Researcher: A histidine sits on a loop at this site, just past a pair of prolines. The target is a bacterial peptidase M15B domain-containing protein, and the binder is a 64-residue minibinder.

Target: MTRTTLAAWRAMRAAARNDSIELQLVSAYRSVAYQCDVIERKLAAGRSIDEILRVNAPPGHSEHHTGRALDLTSPGVEALTEAFETTDAFAWLSRRAEAFGFALSYPRDNPEGIDYEPWHWARHANPA

Starting binder: MTEKELREEFLKLLRDPRIRTTPGPESSRKEFYRRLRSYRKKGKSTKEIALFGVEFYKNFLARQ

Predicted structure:
């Protein structure tokens, strides 16, 4: 992740711990080459391009390439599932993440048409 | 093109160094998803979605 995102993540994680919430980082930065490799493996396993693009960002066009995106979980739930929305950690993030510059990138019915991802939080891009 | 041919073409694009080393701009990401959502609302087939994916990357390379 970027240096400013790392600092913001550390501050947010510490604030959560003060509220007895354990935030766990599943992933952050993904290179374009890494995402290409992920898609290649899914194609080799027999998945169609349509199926893959329902749940995976196309390589070069994922928010994880920016270094501002975090995939988050907490104890007691399977990482990268919708079950995360039921946790106290998700409720905490919904109330407090904006103070650290993080927002939920893909809420239900988002304008980009991406499936709901309660685990995917990203720091706001700076204005150009 | 068949789905098999589109799959092979998509793999060639994913292996292209120009694709593998170059993140697109955020506007390109938003454009991709806007068009994909439109295609799905219109009931486009799995093959038509695959063609969209292949053409999106070919256009990206052409604008280098």

What surrounds that histidine?

Modeller: The target's His61 follows Pro58 and Pro59. The site also includes hydrophobic Ile39, Leu43, Ile49 and Leu53, and acidic Asp37, Glu40, Asp50, Glu63 and Glu112. All structures and binding effects here are computed predictions, with no measurements behind them. Each variant makes swaps in the best binder so far, which we call the reference.

Researcher: Take F10W/Y33H/G53V. The binder's Phe10 rests on the target's Ile49, Tyr33 lies against its Pro58, Glu112 and Ile114, and Gly53 has no steady contact. What happens?

Modeller: Computed binding goes up, and this becomes the reference. Trp10 reaches the target's Ile39, Leu43, Ile49 and Leu53, while Val53 also covers Ile49 and Leu53. His33 keeps the tyrosine's partners and adds a hydrogen bond to the target's His61 backbone. Either that bond or fuller hydrophobic cover could explain the gain.

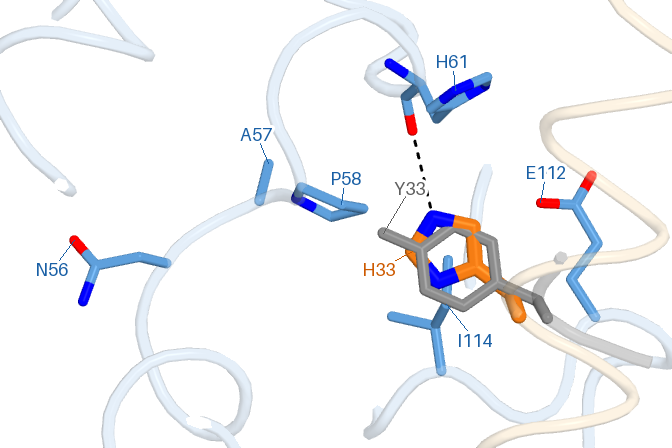
Y33H near the target's Pro58, His61, Glu112 and Ile114, with the old side chain gray, the new one orange and target residues blue. These views use one predicted model apiece and draw its polar contacts as dashes; only those that persist from model to model count as bonds in the text.

Researcher: And R20L/P23A? The binder's Arg20 lies on the target's Ala33 and Cys36, bonds backbone to backbone with Ala33 and forms a salt bridge with Asp37. Pro23 touches the target's Val32.

Modeller: Predicted binding is reduced. Leu20 retains the packing but loses the salt bridge and backbone bond, and Ala23 meets the target's His65 instead of Val32. The lost charge pair is a plausible cause, though both swaps may matter.

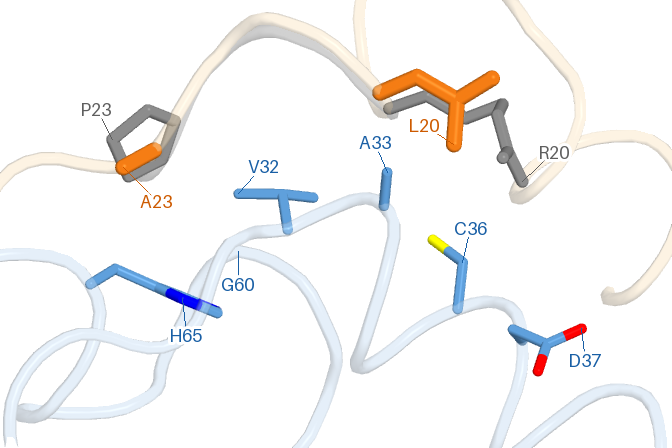
R20L/P23A with the target's Val32, Ala33, Cys36, Asp37 and His65.

Researcher: What about P25S/R37H? The binder's loop residue Pro25 has no lasting contact, and Arg37, in helix 3, sits against the target's Gly113.

Modeller: Predicted binding is improved, so both swaps carry forward. Ser25 stays clear of the target, His37 still meets Gly113, and the binder's Leu36 now touches the target's Leu53. Such similar contacts leave the gain largely unexplained.

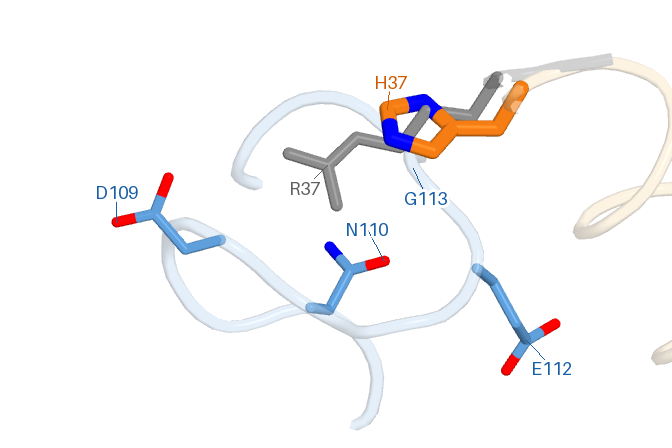
R37H beside the target's Glu112 and Gly113.

Researcher: P23T/R29G/R40H changes the binder's Pro23, on the target's Val32, and Arg29, along its His61, Ser62 and Glu63. It also replaces Arg40, which pairs with the target's Asp50 and leans on Arg54.

Modeller: Computed binding goes down sharply, and the binder cannot be placed with confidence, so there are no new contacts to read. Glycine removes the side chain at 29 and may loosen helix 3, but any of the swaps could contribute.

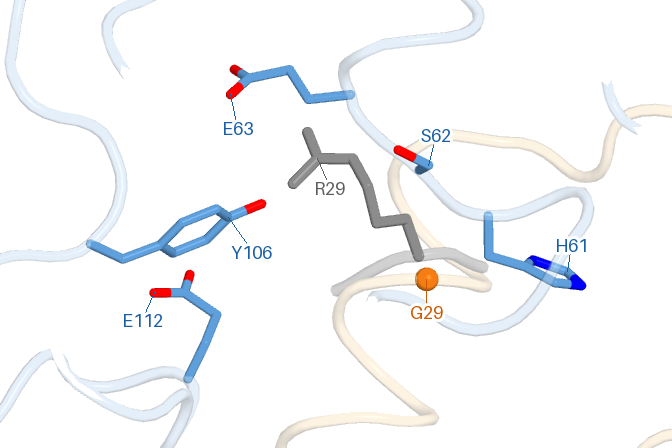
R29G with the target's His61, Ser62 and Glu63.

Researcher: How does L6V/R29E fare? The binder's Leu6 only grazes the target's Ile49, and Arg29 has the same partners as before.

Modeller: Predicted binding is greatly reduced. Val6 is just as peripheral. Glu29 still touches the target's His61 and Ser62, and hydrogen-bonds to Tyr106 and the Glu63 backbone. Those bonds may not repay the cost of putting an acid near the target's Glu63 and Glu112.

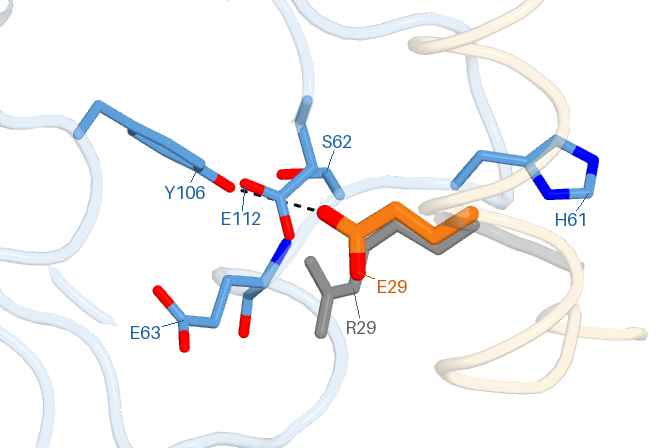
R29E among the target's His61, Ser62, Glu63, Tyr106 and Glu112.

Researcher: L6K/L11D alters that same Leu6 and the binder's Leu11, which lies against the target's Glu40 and Leu43 from helix 1.

Modeller: There is a large fall in computed binding, with no reliable placement. Aspartate at 11 would give up hydrophobic contact with the target's Leu43 and face the like charge of Glu40. That seems a likely cause, although Lys6 may share the blame.

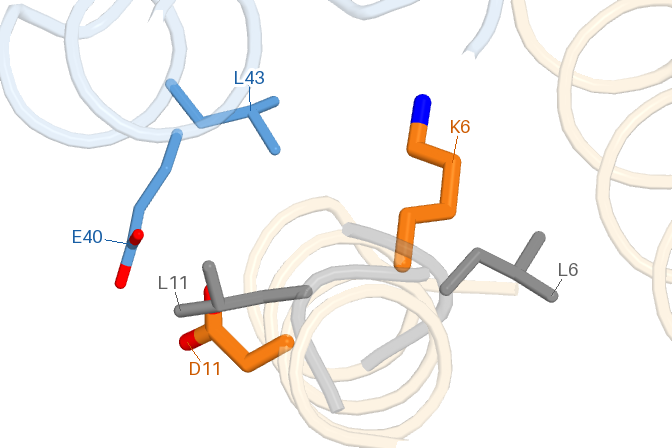
L11D and L6K with the target's Glu40 and Leu43.

Researcher: Consider I19V/E26W/H37E. The binder's Ile19 brushes the target's Val32 and Cys36, Glu26 forms a salt bridge with its Arg68, and His37 rests on its Gly113.

Modeller: Computed binding goes down a long way. Val19 skims only the target's Val32, Trp26 gives up the salt bridge for a faint touch on Glu112, and Glu37 hardly reaches Gly113 and Ile114. Losing a charge pair while adding an acid near the target's Glu112 could both hurt.

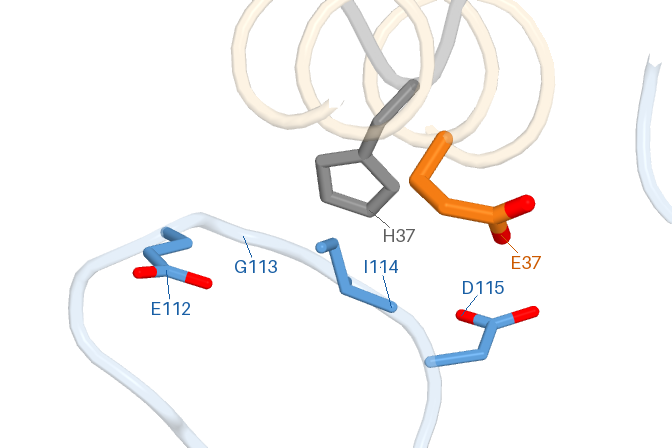
H37E near the target's Glu112, Gly113, Ile114 and Asp115.

Researcher: And E26K/I49Y? Besides Glu26, paired with the target's Arg68, it changes the binder's own Ile49, which sits on the target's Asp50 from helix 4.

Modeller: Predicted binding is heavily reduced. Lys26 finds no steady partner, as expected for a positive charge facing arginine. Tyr49 reaches the target's Leu53 and Pro58, while the binder's Trp10 loses the target's Ile39 and Leu43. The bulky ring may disturb how helix 1 sits, on top of the missing salt bridge.

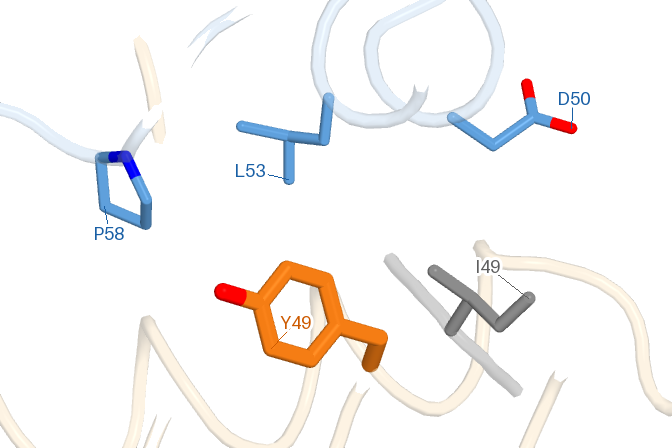
I49Y with the target's Asp50, Leu53 and Pro58.

Researcher: What of R20Q/E26I/S28E? In the reference, the binder's Arg20 pairs with the target's Asp37 and Glu40, Glu26 pairs with its Arg68, and Ser28 just brushes its His61.

Modeller: Computed binding goes down. Gln20 preserves the backbone bond and packing but forms no salt bridge. Ile26 has no steady contact, and Glu28 remains marginal. Both replacements of Arg20 have lost its charge pairing and fared worse, which suggests that the charge matters, though neither came alone.

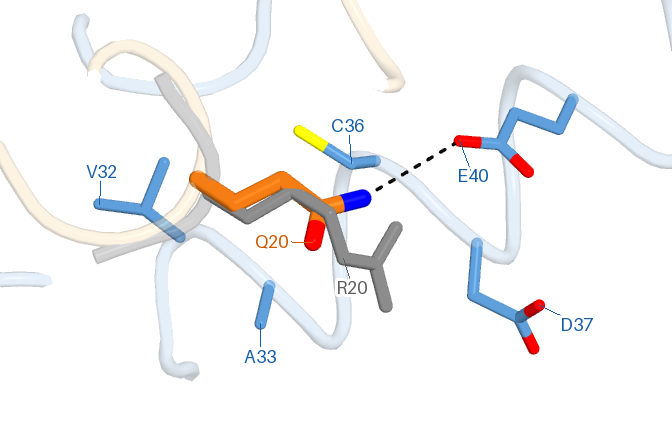
R20Q with the target's Ala33, Cys36, Asp37 and Glu40.

Researcher: R29S/R34E replaces the binder's Arg29, along the target's His61 to Glu63, and Arg34, which scarcely touches its Pro111 and Glu112.

Modeller: Predicted binding is much reduced. Ser29 touches the target's His61 and bonds to its backbone, but no longer reaches Ser62 or Glu63. The binder's Gly24 also loses its backbone bond to the target's Gly60. Glu34 stays at the edge. Trading arginines for a short side chain and an acid probably suits this acidic region poorly.

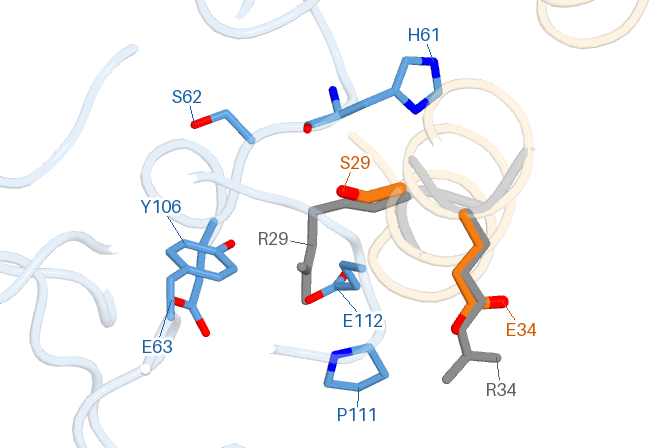
R29S/R34E with the target's His61, Ser62, Glu63, Pro111 and Glu112.

Researcher: How about L11R/K30H/A50L? The binder's Leu11 contacts the target's Glu40 and Leu43, Lys30 lies on its Glu112, and Ala50 on its Ile49.

Modeller: Computed binding goes down. Arg11 keeps its neighbours, adds the target's Ala44 and forms a salt bridge with Glu40, but the binder's Arg20 loses its own bridge to Glu40. His30 hydrogen-bonds to the target's Glu112, and Leu50 finds no additional partner. The new bridge may merely displace an old one, though the contacts don't settle the cause.

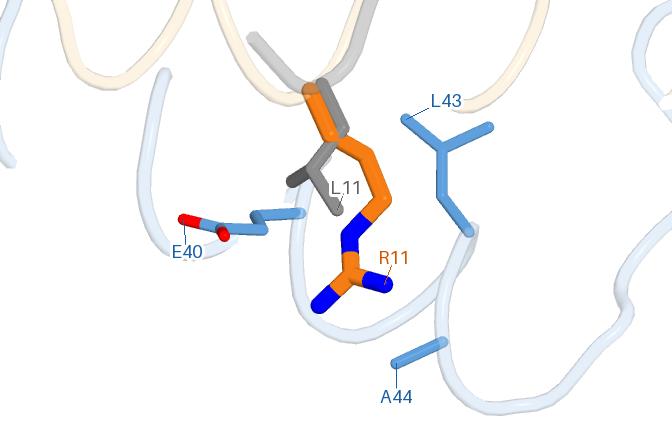
L11R against the target's Glu40, Leu43 and Ala44.

Researcher: And R34D/A50I? Again the binder's Arg34 is at the fringe of the target's Pro111 and Glu112, and Ala50 is on its Ile49.

Modeller: Predicted binding is reduced by a wide margin. The new residues have the same partners, while the binder's His33 loses the target's Pro58 and the binder's Ile49 loses the target's Asp50. An acid at 34 may repel the target's Glu112 even with little contact, and extra bulk at 50 may shift the helices.

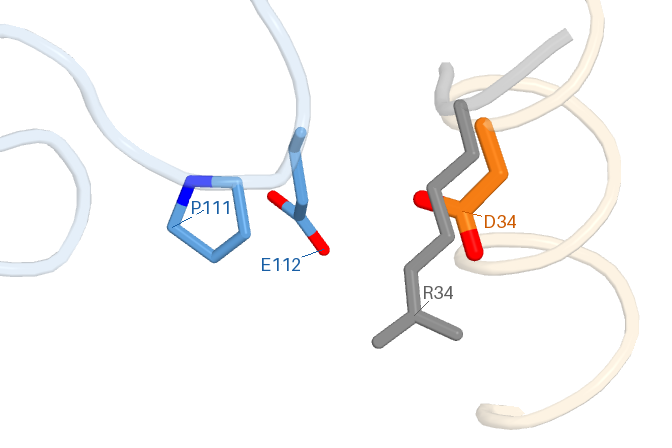
R34D beside the target's Pro111 and Glu112.

Researcher: Take L14M/H33Y. The binder's Leu14 sits on the target's Cys36, Ile39 and Pro59. His33 touches its Pro58, Glu112 and Ile114 and bonds to the His61 backbone.

Modeller: Computed binding goes down steeply. Met14 keeps the same partners. Tyr33 retains the packing but loses the hydrogen bond, and the binder's Arg29 leaves the target's Glu63. This suggests that position 33 prefers a smaller hydrogen-bonding side chain, although methionine may contribute.

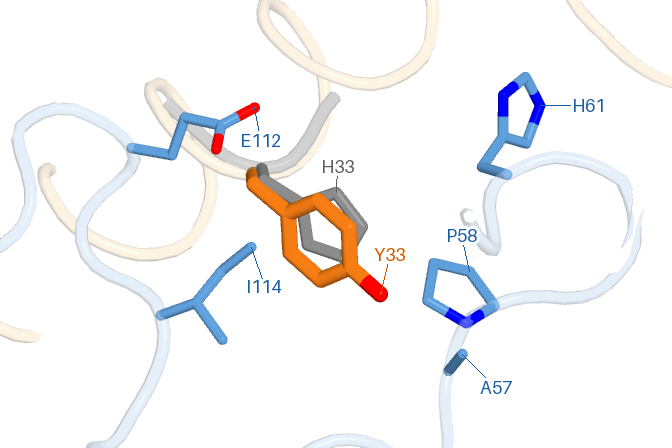
H33Y with the target's Pro58, His61, Glu112 and Ile114.

Researcher: What does L6W/R29L do? The binder's Leu6 is in glancing contact with the target's Ile49, and Arg29 runs along its His61, Ser62 and Glu63.

Modeller: Predicted binding is severely reduced, and no trustworthy arrangement emerges. Every replacement of Arg29 has now come with a large loss, so its reach and positive charge both seem useful. Each had companion swaps, however, and so did every change to Leu6.

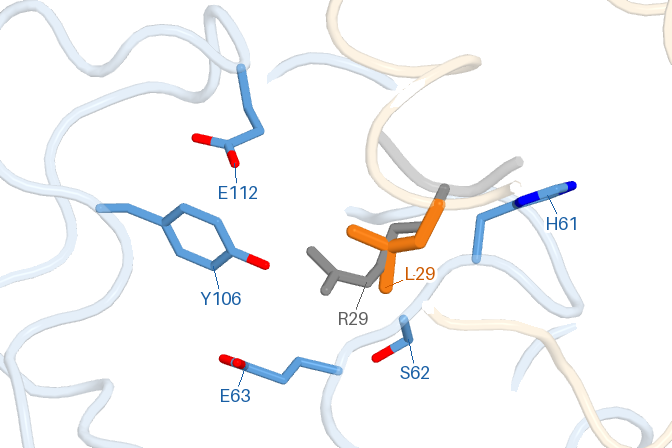
R29L near the target's His61, Ser62 and Glu63.

Researcher: And H33N/T46S? The binder's His33 has that bond to the target's His61 backbone, plus Pro58, Glu112 and Ile114 as neighbours. Thr46 lightly touches the target's Ser48 and Asp50.

Modeller: Computed binding goes up, making this the reference. Asn33 lets go of the target's Pro58 and His61 but hydrogen-bonds to Glu112, still touching Ile114. The binder's Ser28 gains a hydrogen bond to His61, and Ser46 remains peripheral. A compact polar residue at 33 plausibly fits well, though its effect isn't isolated.

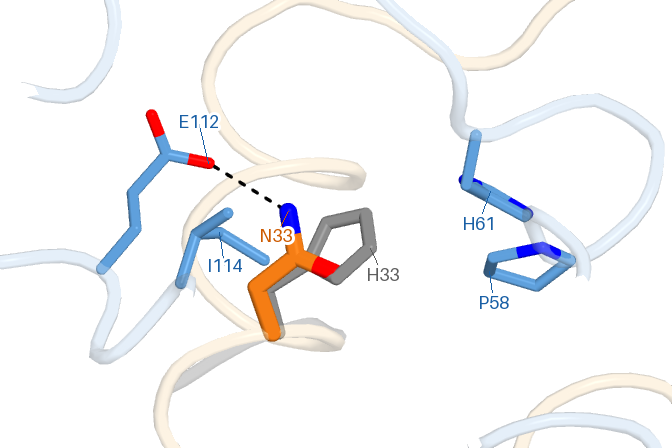
H33N among the target's Pro58, His61, Glu112 and Ile114.

Researcher: What about W10F/R40L? The binder's Trp10 covers the target's Ile39, Leu43, Ile49 and Leu53. Arg40 forms a salt bridge with the target's Asp50 and bonds to its backbone, close to the positive Arg54.

Modeller: Predicted binding is improved, and both swaps are kept. Phe10 holds all those partners except Leu53, so tryptophan appears dispensable. Leu40 lies against the target's Asp50 and Arg54 without the polar bonds. Relieving repulsion from Arg54 may outweigh the lost salt bridge, though either swap could be responsible.

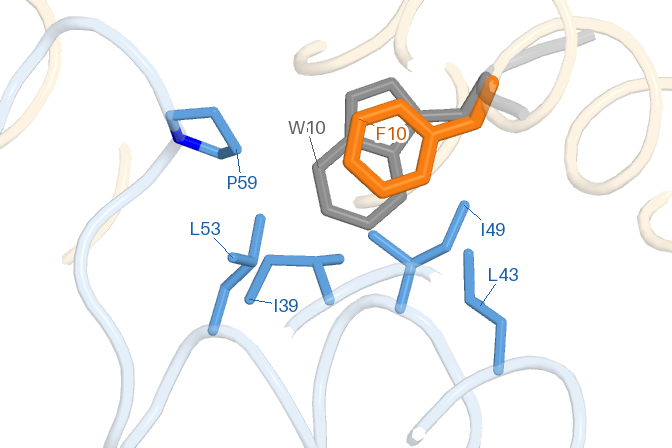
W10F with the target's Ile39, Leu43, Ile49 and Leu53.

Researcher: And L14V/F60E? The binder's Leu14 now contacts the target's Cys36, Ile39, Glu40 and Pro59, while Phe60 only skims its His61.

Modeller: Predicted binding is essentially unchanged, so the reference stays. Val14 falls short of the target's Pro59. Glu60 hydrogen-bonds to the target's His61, but the binder's Ser28 loses its bond there. Gains and losses may cancel.

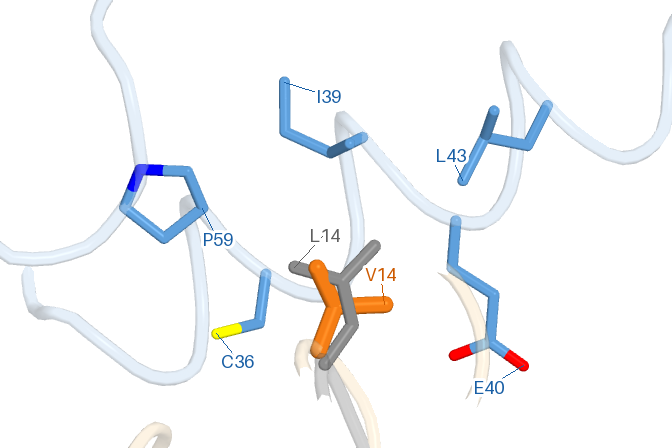
L14V with the target's Cys36, Ile39, Glu40 and Pro59.

Researcher: Which design comes out best overall?

Modeller: The reference left by W10F/R40L, which differs from the start by P25S/Y33N/R37H/R40L/T46S/G53V. Its predicted binding is greatly improved over the start, and its interface is modelled with confidence. In this final model, Asn33 bonds to both the target's Glu112 and its His61 backbone.

Final binder: MTEKELREEFLKLLRDPRIRTTPGSESSRKEFNRRLHSYLKKGKSSKEIALFVVEFYKNFLARQ

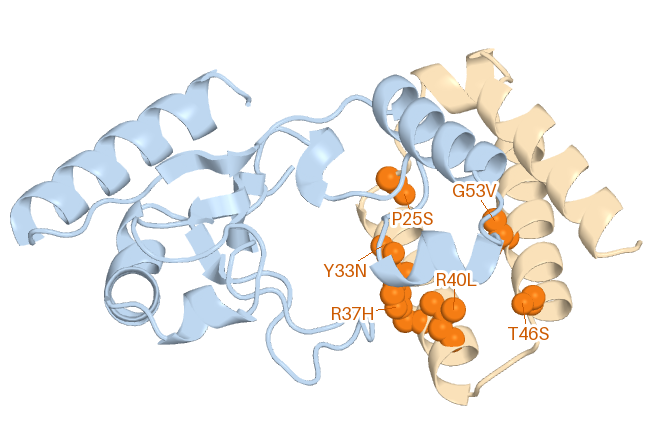
The final complex, with the target pale blue, the binder pale orange and side chains that differ from the start as orange spheres.

Researcher: So what does this target want from a binder?

Modeller: Since swaps always came in groups, each preference is an inference. The predictions favor hydrophobic residues at binder positions 10, 11, 14 and 53, covering the target's Ile39, Leu43, Ile49, Leu53 and Pro59. They favor the binder's Arg20 opposite the target's Asp37, Glu26 opposite Arg68, and Arg29 along His61 to Glu63. Binder position 33 does best with a compact hydrogen-bonding side chain, 37 accommodates histidine against the target's Gly113, and 40 takes leucine beside its Arg54.

They disfavor acids at binder positions 11, 29, 34 and 37, all near acidic target residues, and extra bulk at 33, 49 and 50. New hydrogen bonds or salt bridges do not by themselves improve predicted binding, so check what each one displaces and which charges surround it.